# A minibinder against a DUF5615 domain-containing protein

The target was a DUF5615 domain-containing protein from the Bacteroidota/Chlorobiota group. Its site combined a β-strand near the C-terminus with a helical surface of leucines and charged residues.

Target sequence: MRFLIDANLPFKLAQTLKNKGYDVIHTDDLPNKERTTDKEIRKIAIDQNYTIISKDSDFLDSHLLQRIPTKLLFVATGNIINKDLIDLFNKNFEAINKLFDSYDLIELNNKQIIGHEK

Starting binder, 76 residues: MVRFAGSNPGYKLRAIILALIFKRFMKDGADDEVKAEMREEVREIAAENPDFTDEELDRLLDKVAEMAEELREAAQ

Predicted structure:
């Protein structure tokens, strides 16, 4: 499973997940880096079969309305420091990755992982 | 620290609101008058839900207007 991390999340998160053996890129890995538009990110995700990881409700809304991206990890942690965010992913990402076998939309907040049925 | 929730209706209302706005904008376009009518309609649907402030509804209307325009242009 391939993951694309949106610019609203830290580049170090992508590197942390890569070091754990996951296929992960960040928008900073793309030619336009942080200037990459949401439309471009959605197109890349569909064309190259990426699951998007993002805090941005615009990806939630396009997933809900059009299923673009087809799979989304919606990060609803609010404003937490990067260290705490990365710790949260380190603890939970293996479970999240397995849950994408059963769910297309997964929410991660400070308290729980939620699989959302269509 | 993390619980699993197998079924959650939390985004179903959001999906309904998005679909209603999208259907109207594909039919009638998304000028300011149409947006104002839809905002009033979806406010009634969302009335007591704290997730749907007036600011959030305006954001949804603007976002769906962009999505509808992109699809109309692609269909030409």
């Amino acid at each position: 499973m391939r993951f694309l991390i949106d610019a609203n999340l830290p580049f170090k998160l992508a590197q942390t997940l890569k070091n754990k053996g996951y296929d992960v890129i960040h928008t900073d890995d793309l030619p336009n880096k942080e200037r990459t538009t949401d439309k471009e990110i959605r197109k890349i995700a569909i064309d190259q079969n990426y699951t998007i990881i993002s805090k941005d409700s615009d990806f939630l809304d396009s997933h809900l309305l059009q299923r673009i991206p087809t799979k989304l990890l919606f990060v609803a942690t609010g404003n937490i420091i990067n260290k705490d965010l990365i710790d949260l992913f380190n603890k939970n990402f293996e479970a999240i990755n397995k849950l994408f076998d059963s769910y297309d939309l997964i929410e991660l907040n400070n308290k729980q992982i939620i699989g959302h049925e269509k | 620290m993390v619980r699993f929730a197998g079924s959650n209706p939390g985004y179903k209302l959001r999906a309904i609101i998005l679909a209603l706005i999208f259907k109207r904008f594909m039919k009638d376009g998304a000028d300011d008058e149409v947006k104002a009518e839809m905002r009033e309609e979806v406010r009634e649907i969302a009335a007591e839900n704290p997730d749907f402030t007036d600011e959030e509804l305006d954001r949804l209307l603007d976002k769906v207007a962009e999505m509808a325009e992109e699809l109309r242009e692609a269909a030409q």

Every structure and binding outcome described here was computed, and none was measured. Each mutant was made from the working design, the best one up to that point, and compared with it.

## The loop after the binder's strand

The first mutant changed serine 7 to arginine, asparagine 8 to glutamine and leucine 71 to glutamate. Ser7 had rested on the target's Glu117 and Asn8 on its Ile114 and His116, while Leu71 in helix 3 had no lasting contact. The modelled interface improved, and this became the working design. Gln8 lay against His116, Arg7 grazed target residues 114–116 and Glu71 grazed Gln66. These light contacts did not explain the gain or single out a mutation.

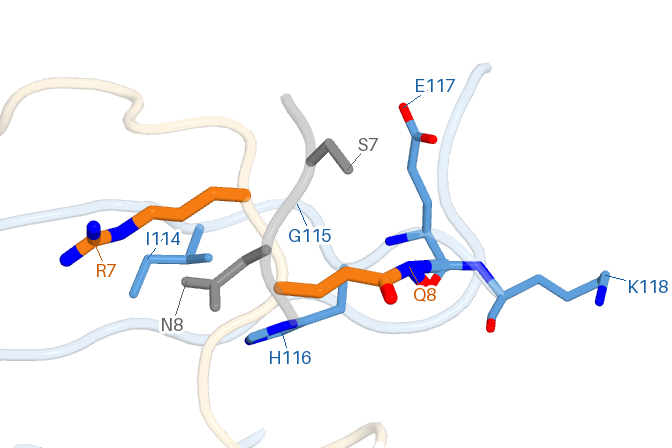
Asparagine 8 to glutamine and serine 7 to arginine near target residues Ile114 to Lys118, with old side chains gray, new ones orange and the target's residues blue. These views use one predicted model apiece and draw its polar contacts as dashes; some don't hold up in repeat predictions, and the text doesn't count them.

## Helices 1 and 3 and the adjoining loop

Leucine 18 to threonine altered a helix 1 residue that packed against the target's Asp61, Leu64 and Leu65. The mutant was predicted to bind much worse, and no reliable binding pose emerged. Threonine is shorter, more polar and less suited to a helix, so it probably could not cover the target's leucines.

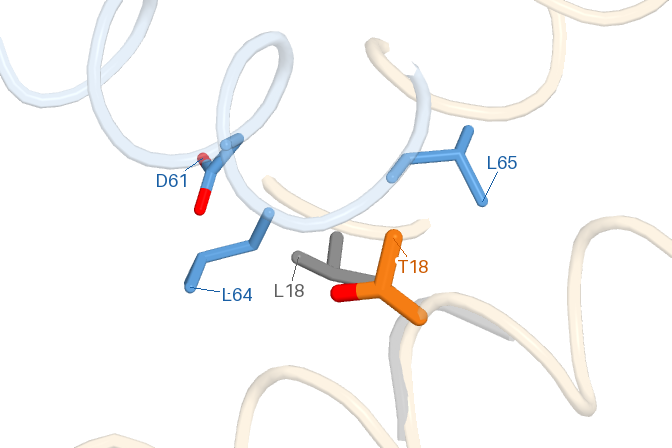
Leucine 18 to threonine, with the target's Asp61, Leu64 and Leu65.

Lysine 63 to asparagine affected a helix 3 residue lying against the target's Asp58 and close to its positively charged Arg42. The predicted effect was positive, and the mutation was carried forward. Asn63 hydrogen-bonded to the backbone of Asp58, and the binder's Gly6 gained a backbone bond to the target's Gly115. A neutral amide plausibly removed repulsion from Arg42 while keeping a polar contact.

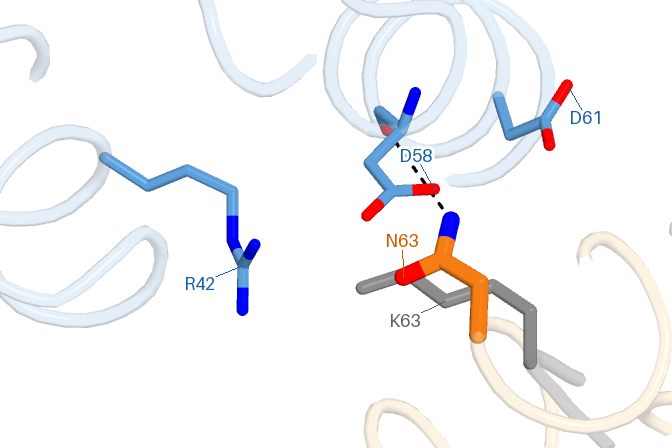
Lysine 63 to asparagine, with the target's Arg42, Asp58 and Asp61.

Glutamine 8 to asparagine was combined with phenylalanine 22 to glutamate and glutamate 70 to aspartate. On the target, Gln8 had touched Ile114 and made backbone bonds to Gly115 and Glu117, Phe22 had covered Leu65, and Glu70 had touched Lys39 and paired with Arg42. The set was expected to reduce affinity and was dropped. Asn8 touched only His116, Glu22 put a charge against Leu65, and Asp70 switched its salt bridge to Lys39. Any of these could have contributed.

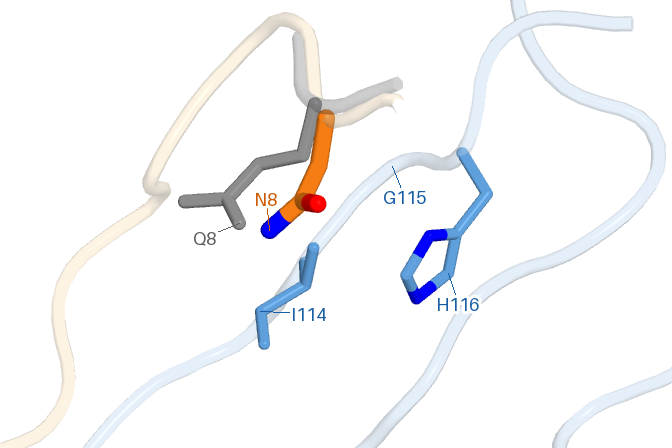
Glutamine 8 to asparagine, with the target's Ile114, Gly115 and His116.

Leucine 18 to glutamine revisited the contact with the target's Asp61, Leu64 and Leu65. The modelled interface deteriorated sharply. Gln18 reached the same residues and even hydrogen-bonded to Asp61, which suggested that, as with threonine, a polar group was a poor replacement for hydrocarbon against the leucines.

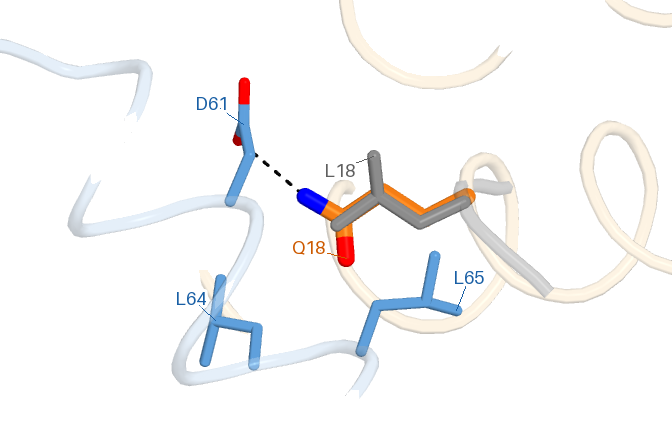
Leucine 18 to glutamine, with the target's Asp61, Leu64 and Leu65.

Another mutant paired lysine 12 to glutamate with methionine 67 to phenylalanine. Lys12 had no stable contact, whereas Met67 lay on the target's Asp61, Ser62 and Leu65. Predicted binding was essentially unchanged, so the working design stayed. Glu12 remained out of contact, and Phe67 kept the methionine's partners and added Arg42. There seemed to be room for a ring, with no evident reward.

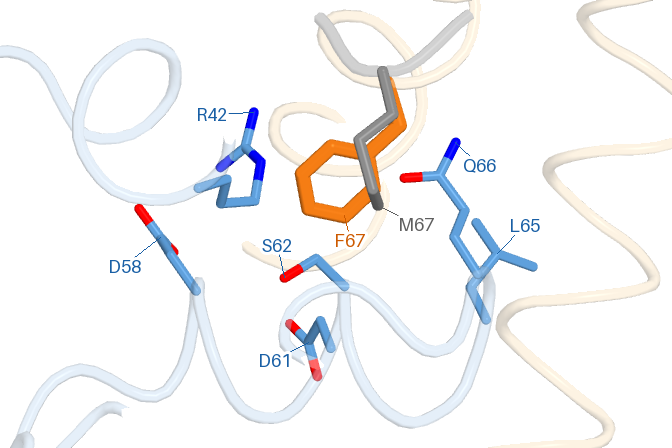
Methionine 67 to phenylalanine, with target residues including Arg42, Asp61, Ser62 and Leu65.

Arginine 59 to histidine came with leucine 60 to methionine, both in helix 3. Arg59 had formed salt bridges with the target's Asp56 and Asp58, and the binder's Leu60 had only brushed Asp61. The pair was predicted to be harmless but no help, and was not kept. His59 hydrogen-bonded to Asp58 and Met60 still brushed Asp61, so the salt bridges appeared dispensable in this combination.

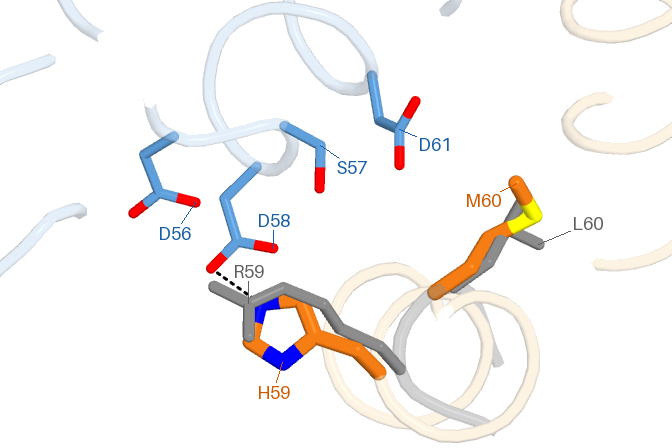
Arginine 59 to histidine and leucine 60 to methionine, with the target's Asp56, Ser57, Asp58 and Asp61.

Leucine 60 to asparagine changed only the binder residue that skimmed the target's Asp61. This mutant was predicted to bind worse. Asn60 made the same faint contact, and the Gly6 bond to the target's Gly115 vanished, as it had without penalty in the preceding mutant. The contacts thus gave no clear explanation. Asparagine may have supported the binder's helix less well than leucine or methionine.

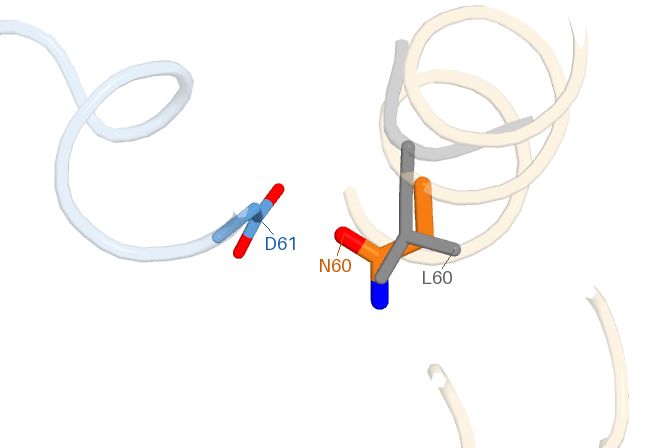
Leucine 60 to asparagine, with the target's Asp61.

Tyrosine 11 to leucine was tried with arginine 59 to glutamate. Tyr11 in helix 1 had packed among the target's Leu60, Leu64, Leu105 and His116 and hydrogen-bonded to Glu107, while Arg59 had paired with Asp56 and Asp58. The predicted effect was negative. Leu11 retained only Leu60 and His116, and Glu59 made no persistent contact. Reduced packing, the missing hydroxyl or repulsion from the aspartates could each have been responsible.

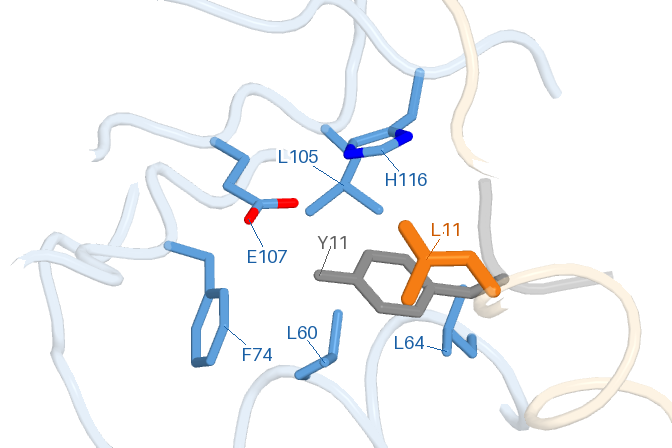
Tyrosine 11 to leucine, with target residues including Leu60, Leu64, Leu105, Glu107 and His116.

Arginine 14 to lysine, leucine 18 to lysine and arginine 59 to lysine were made together. On the target, Arg14 had paired with Asp61 and touched Leu64, Leu18 had covered Asp61, Leu64 and Leu65, and Arg59 had bridged to Asp56 and Asp58. The combination was predicted to be very harmful, and the binder could not be placed with confidence. A charge at position 18 was a likely contributor, given the earlier polar replacements, but it was not tested alone.

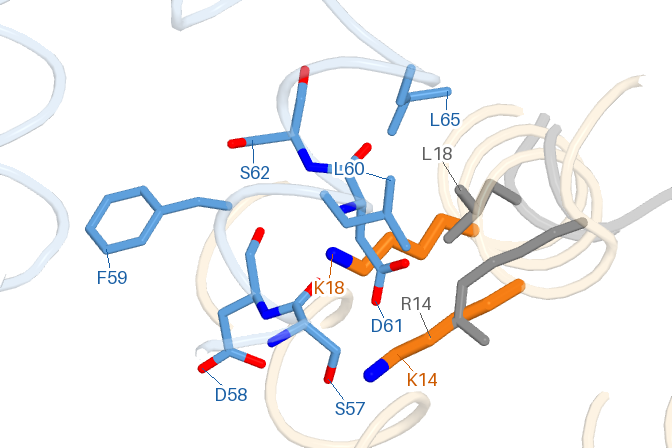
Leucine 18 to lysine and arginine 14 to lysine, with the mutant laid onto the earlier design's pose near target residues including Leu60, Asp61 and Leu65.

Tyrosine 11 to phenylalanine was joined by asparagine 63 to lysine and glutamate 70 to histidine. The old residues had bonded to the target's Glu107, Asp58 backbone and Arg42, respectively. These mutations were expected to reduce affinity greatly. Phe11 packed extensively but lacked the hydroxyl for Glu107, and His70 merely grazed Lys39. Lys63 formed salt bridges with Asp58 and Asp61, which apparently did not make up for the lost bonds, though the three effects could not be separated.

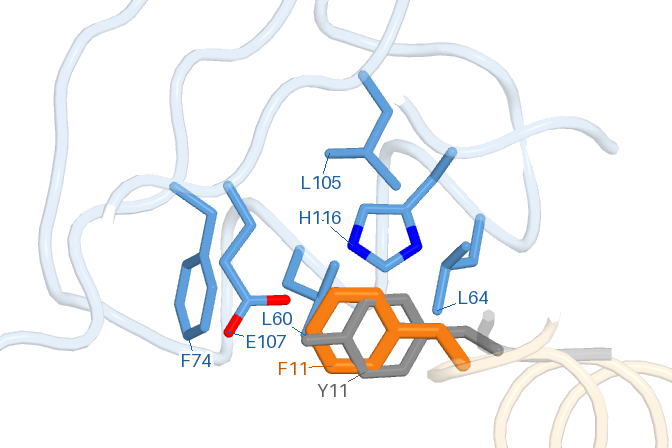
Tyrosine 11 to phenylalanine, with target residues including Leu60, Phe74, Leu105, Glu107 and His116.

Leucine 60 to methionine was next paired with methionine 67 to leucine. The binder's Leu60 had lightly touched the target's Asp61, and Met67 had lain on Asp61, Ser62 and Leu65. The pair was expected to enhance affinity, and the mutant became the working design. Met60 remained peripheral, Leu67 touched only Ser62, and the binder's Arg59 gained a hydrogen bond to the target's Ser57. Helix 3 may have settled more favorably, but the contacts did not show why, and neither mutation was isolated.

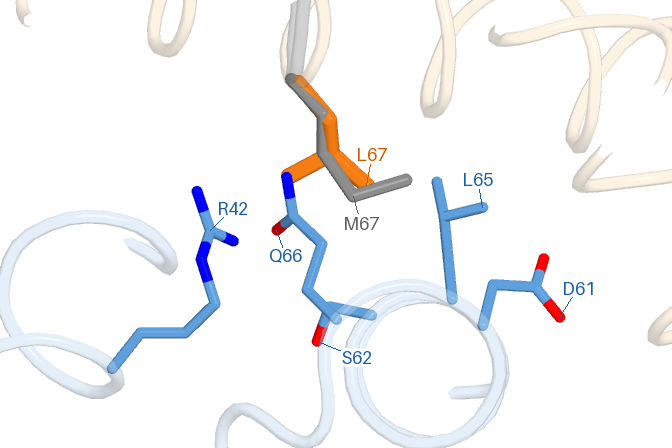
Methionine 67 to leucine, with the target's Arg42, Asp61, Ser62, Leu65 and Gln66.

## The binder's N-terminal strand

Valine 2 to serine accompanied proline 9 to alanine. Val2 had packed on the target's Lys111, Gln112 and Ile113, with its backbone bonded to Asn92, while Pro9 had no regular partner. The predicted effect was neutral, and the working design was retained. Neither new residue held a contact, and the binder's Arg3 lost its backbone bonds to Lys111 and Ile113. New bonds from Arg7 to the target's Glu107 and from Gln8 to its Gly115 may have compensated.

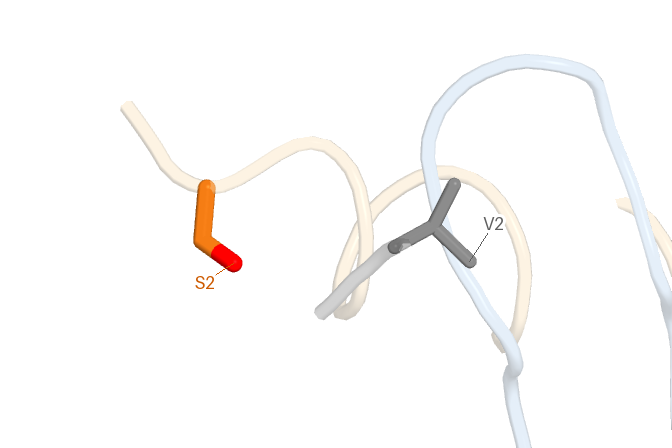
Valine 2 to serine, with the old binder laid onto the new pose and no target residue close enough to draw.

Phenylalanine 4 to proline replaced a strand residue that lay on the target's Leu99, Tyr103, Ile113 and Gly115. Predicted binding hardly changed, and the mutation was not adopted. Pro4 made no lasting contact, and Val2 and Arg3 both parted from the target's Lys111. Proline usually disrupts strands, so this tolerance suggested that the helices carried much of the interface.

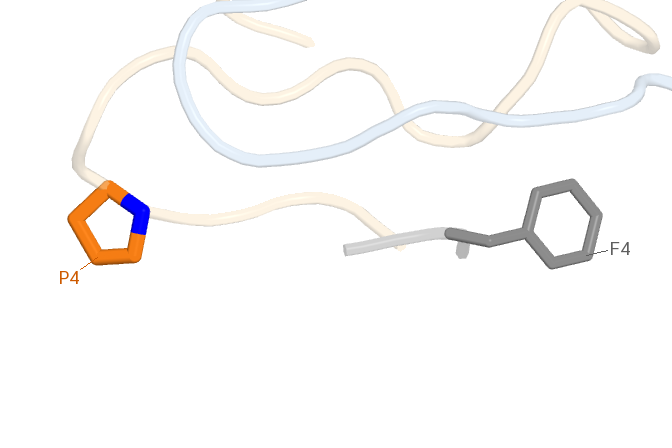
Phenylalanine 4 to proline, with the old binder laid onto the new pose and no target residue near enough to show.

Valine 2 to serine was also tried with lysine 12 to arginine and alanine 19 to arginine. Val2 had met the target's Asn92 and residues 111–113, Lys12 had no steady partner, and Ala19 had skimmed Leu65. The mutant was predicted to bind about equally well and was set aside. Ser2 grazed Lys111 and Gln112, Arg12 stayed free, and Arg19 grazed Leu64 and Leu65. All three positions seemed to lie at the margins.

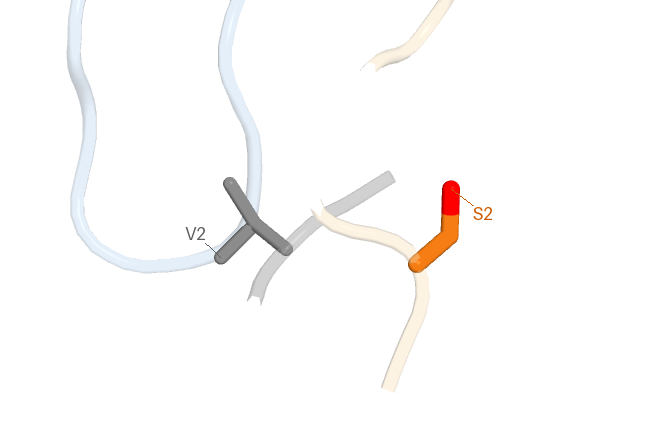
Valine 2 to serine, with the old binder laid onto the new pose and no target residue within drawing range.

Methionine 1 to glutamine, valine 2 to serine and phenylalanine 4 to proline were then combined. Met1 had brushed the target's Lys91 and Asn92, while Val2 and Phe4 had packed along its strand and on Asn92 and Leu99. The modelled interface neither improved nor deteriorated, so the working design stood. Gln1 and Ser2 had no stable contacts, Pro4 only grazed Tyr103 and Ile113, and Arg3 and Ala5 lost their backbone pairing with the target. This again implied that the binder's tip contributed little.

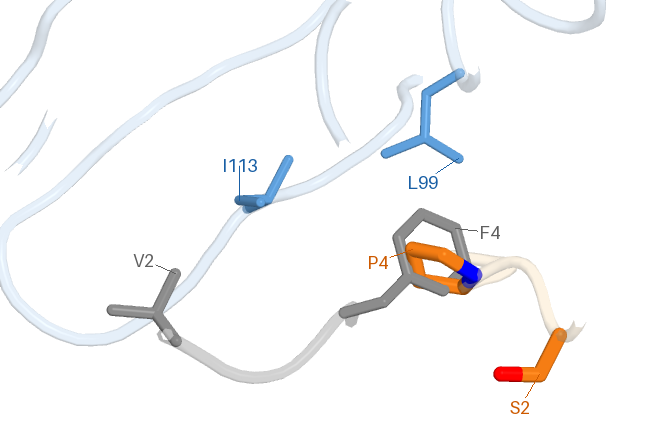
Valine 2 to serine and phenylalanine 4 to proline, with the old binder laid onto the new pose near the target's Leu99 and Ile113.

## What the predictions favored

The best design carried Arg7, Gln8, Met60, Asn63, Leu67 and Glu71. It was predicted to bind far better than the starting binder, with a confidently modelled interface.

Final sequence: MVRFAGRQPGYKLRAIILALIFKRFMKDGADDEVKAEMREEVREIAAENPDFTDEELDRMLDNVAELAEEEREAAQ

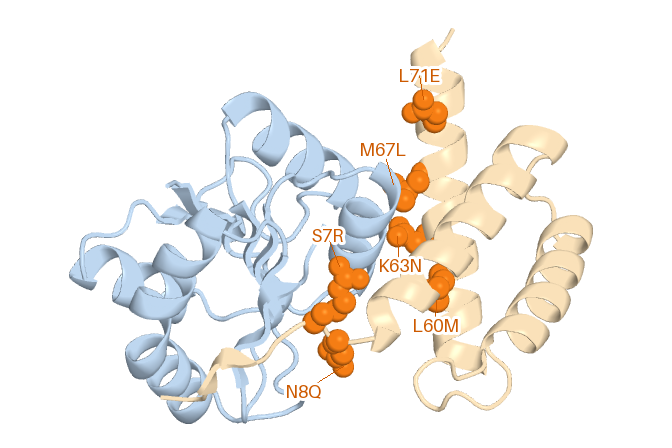
The whole final complex, with the target pale blue, the binder pale orange and the side chains that differ from the start as orange spheres.

On helix 1, the predictions most clearly favored hydrophobic Leu18 against the target's leucines, and every polar or charged replacement tried came with a large predicted loss. They also supported keeping Tyr11, with its ring packed and its hydroxyl bonded to the target's Glu107, Arg14 paired with Asp61, and Phe22 on Leu65, although these were only mutated in combinations.

On helix 3, they favored neutral Asn63 over lysine near the target's Asp58 and Arg42, and a hydrophobic residue over asparagine at binder position 60, with Met60 and Leu67 the best pairing tried. Less direct evidence supported Glu70 opposite the target's Arg42, no acidic residue at binder position 59, and Arg7 and Gln8 beside the target's Ile114 to Glu117. The binder's N-terminal tip formed many modelled contacts but tolerated their loss. Overall, the predictions favored preserving hydrophobic cover and matching local charge, and argued against trading that cover for an extra polar bond.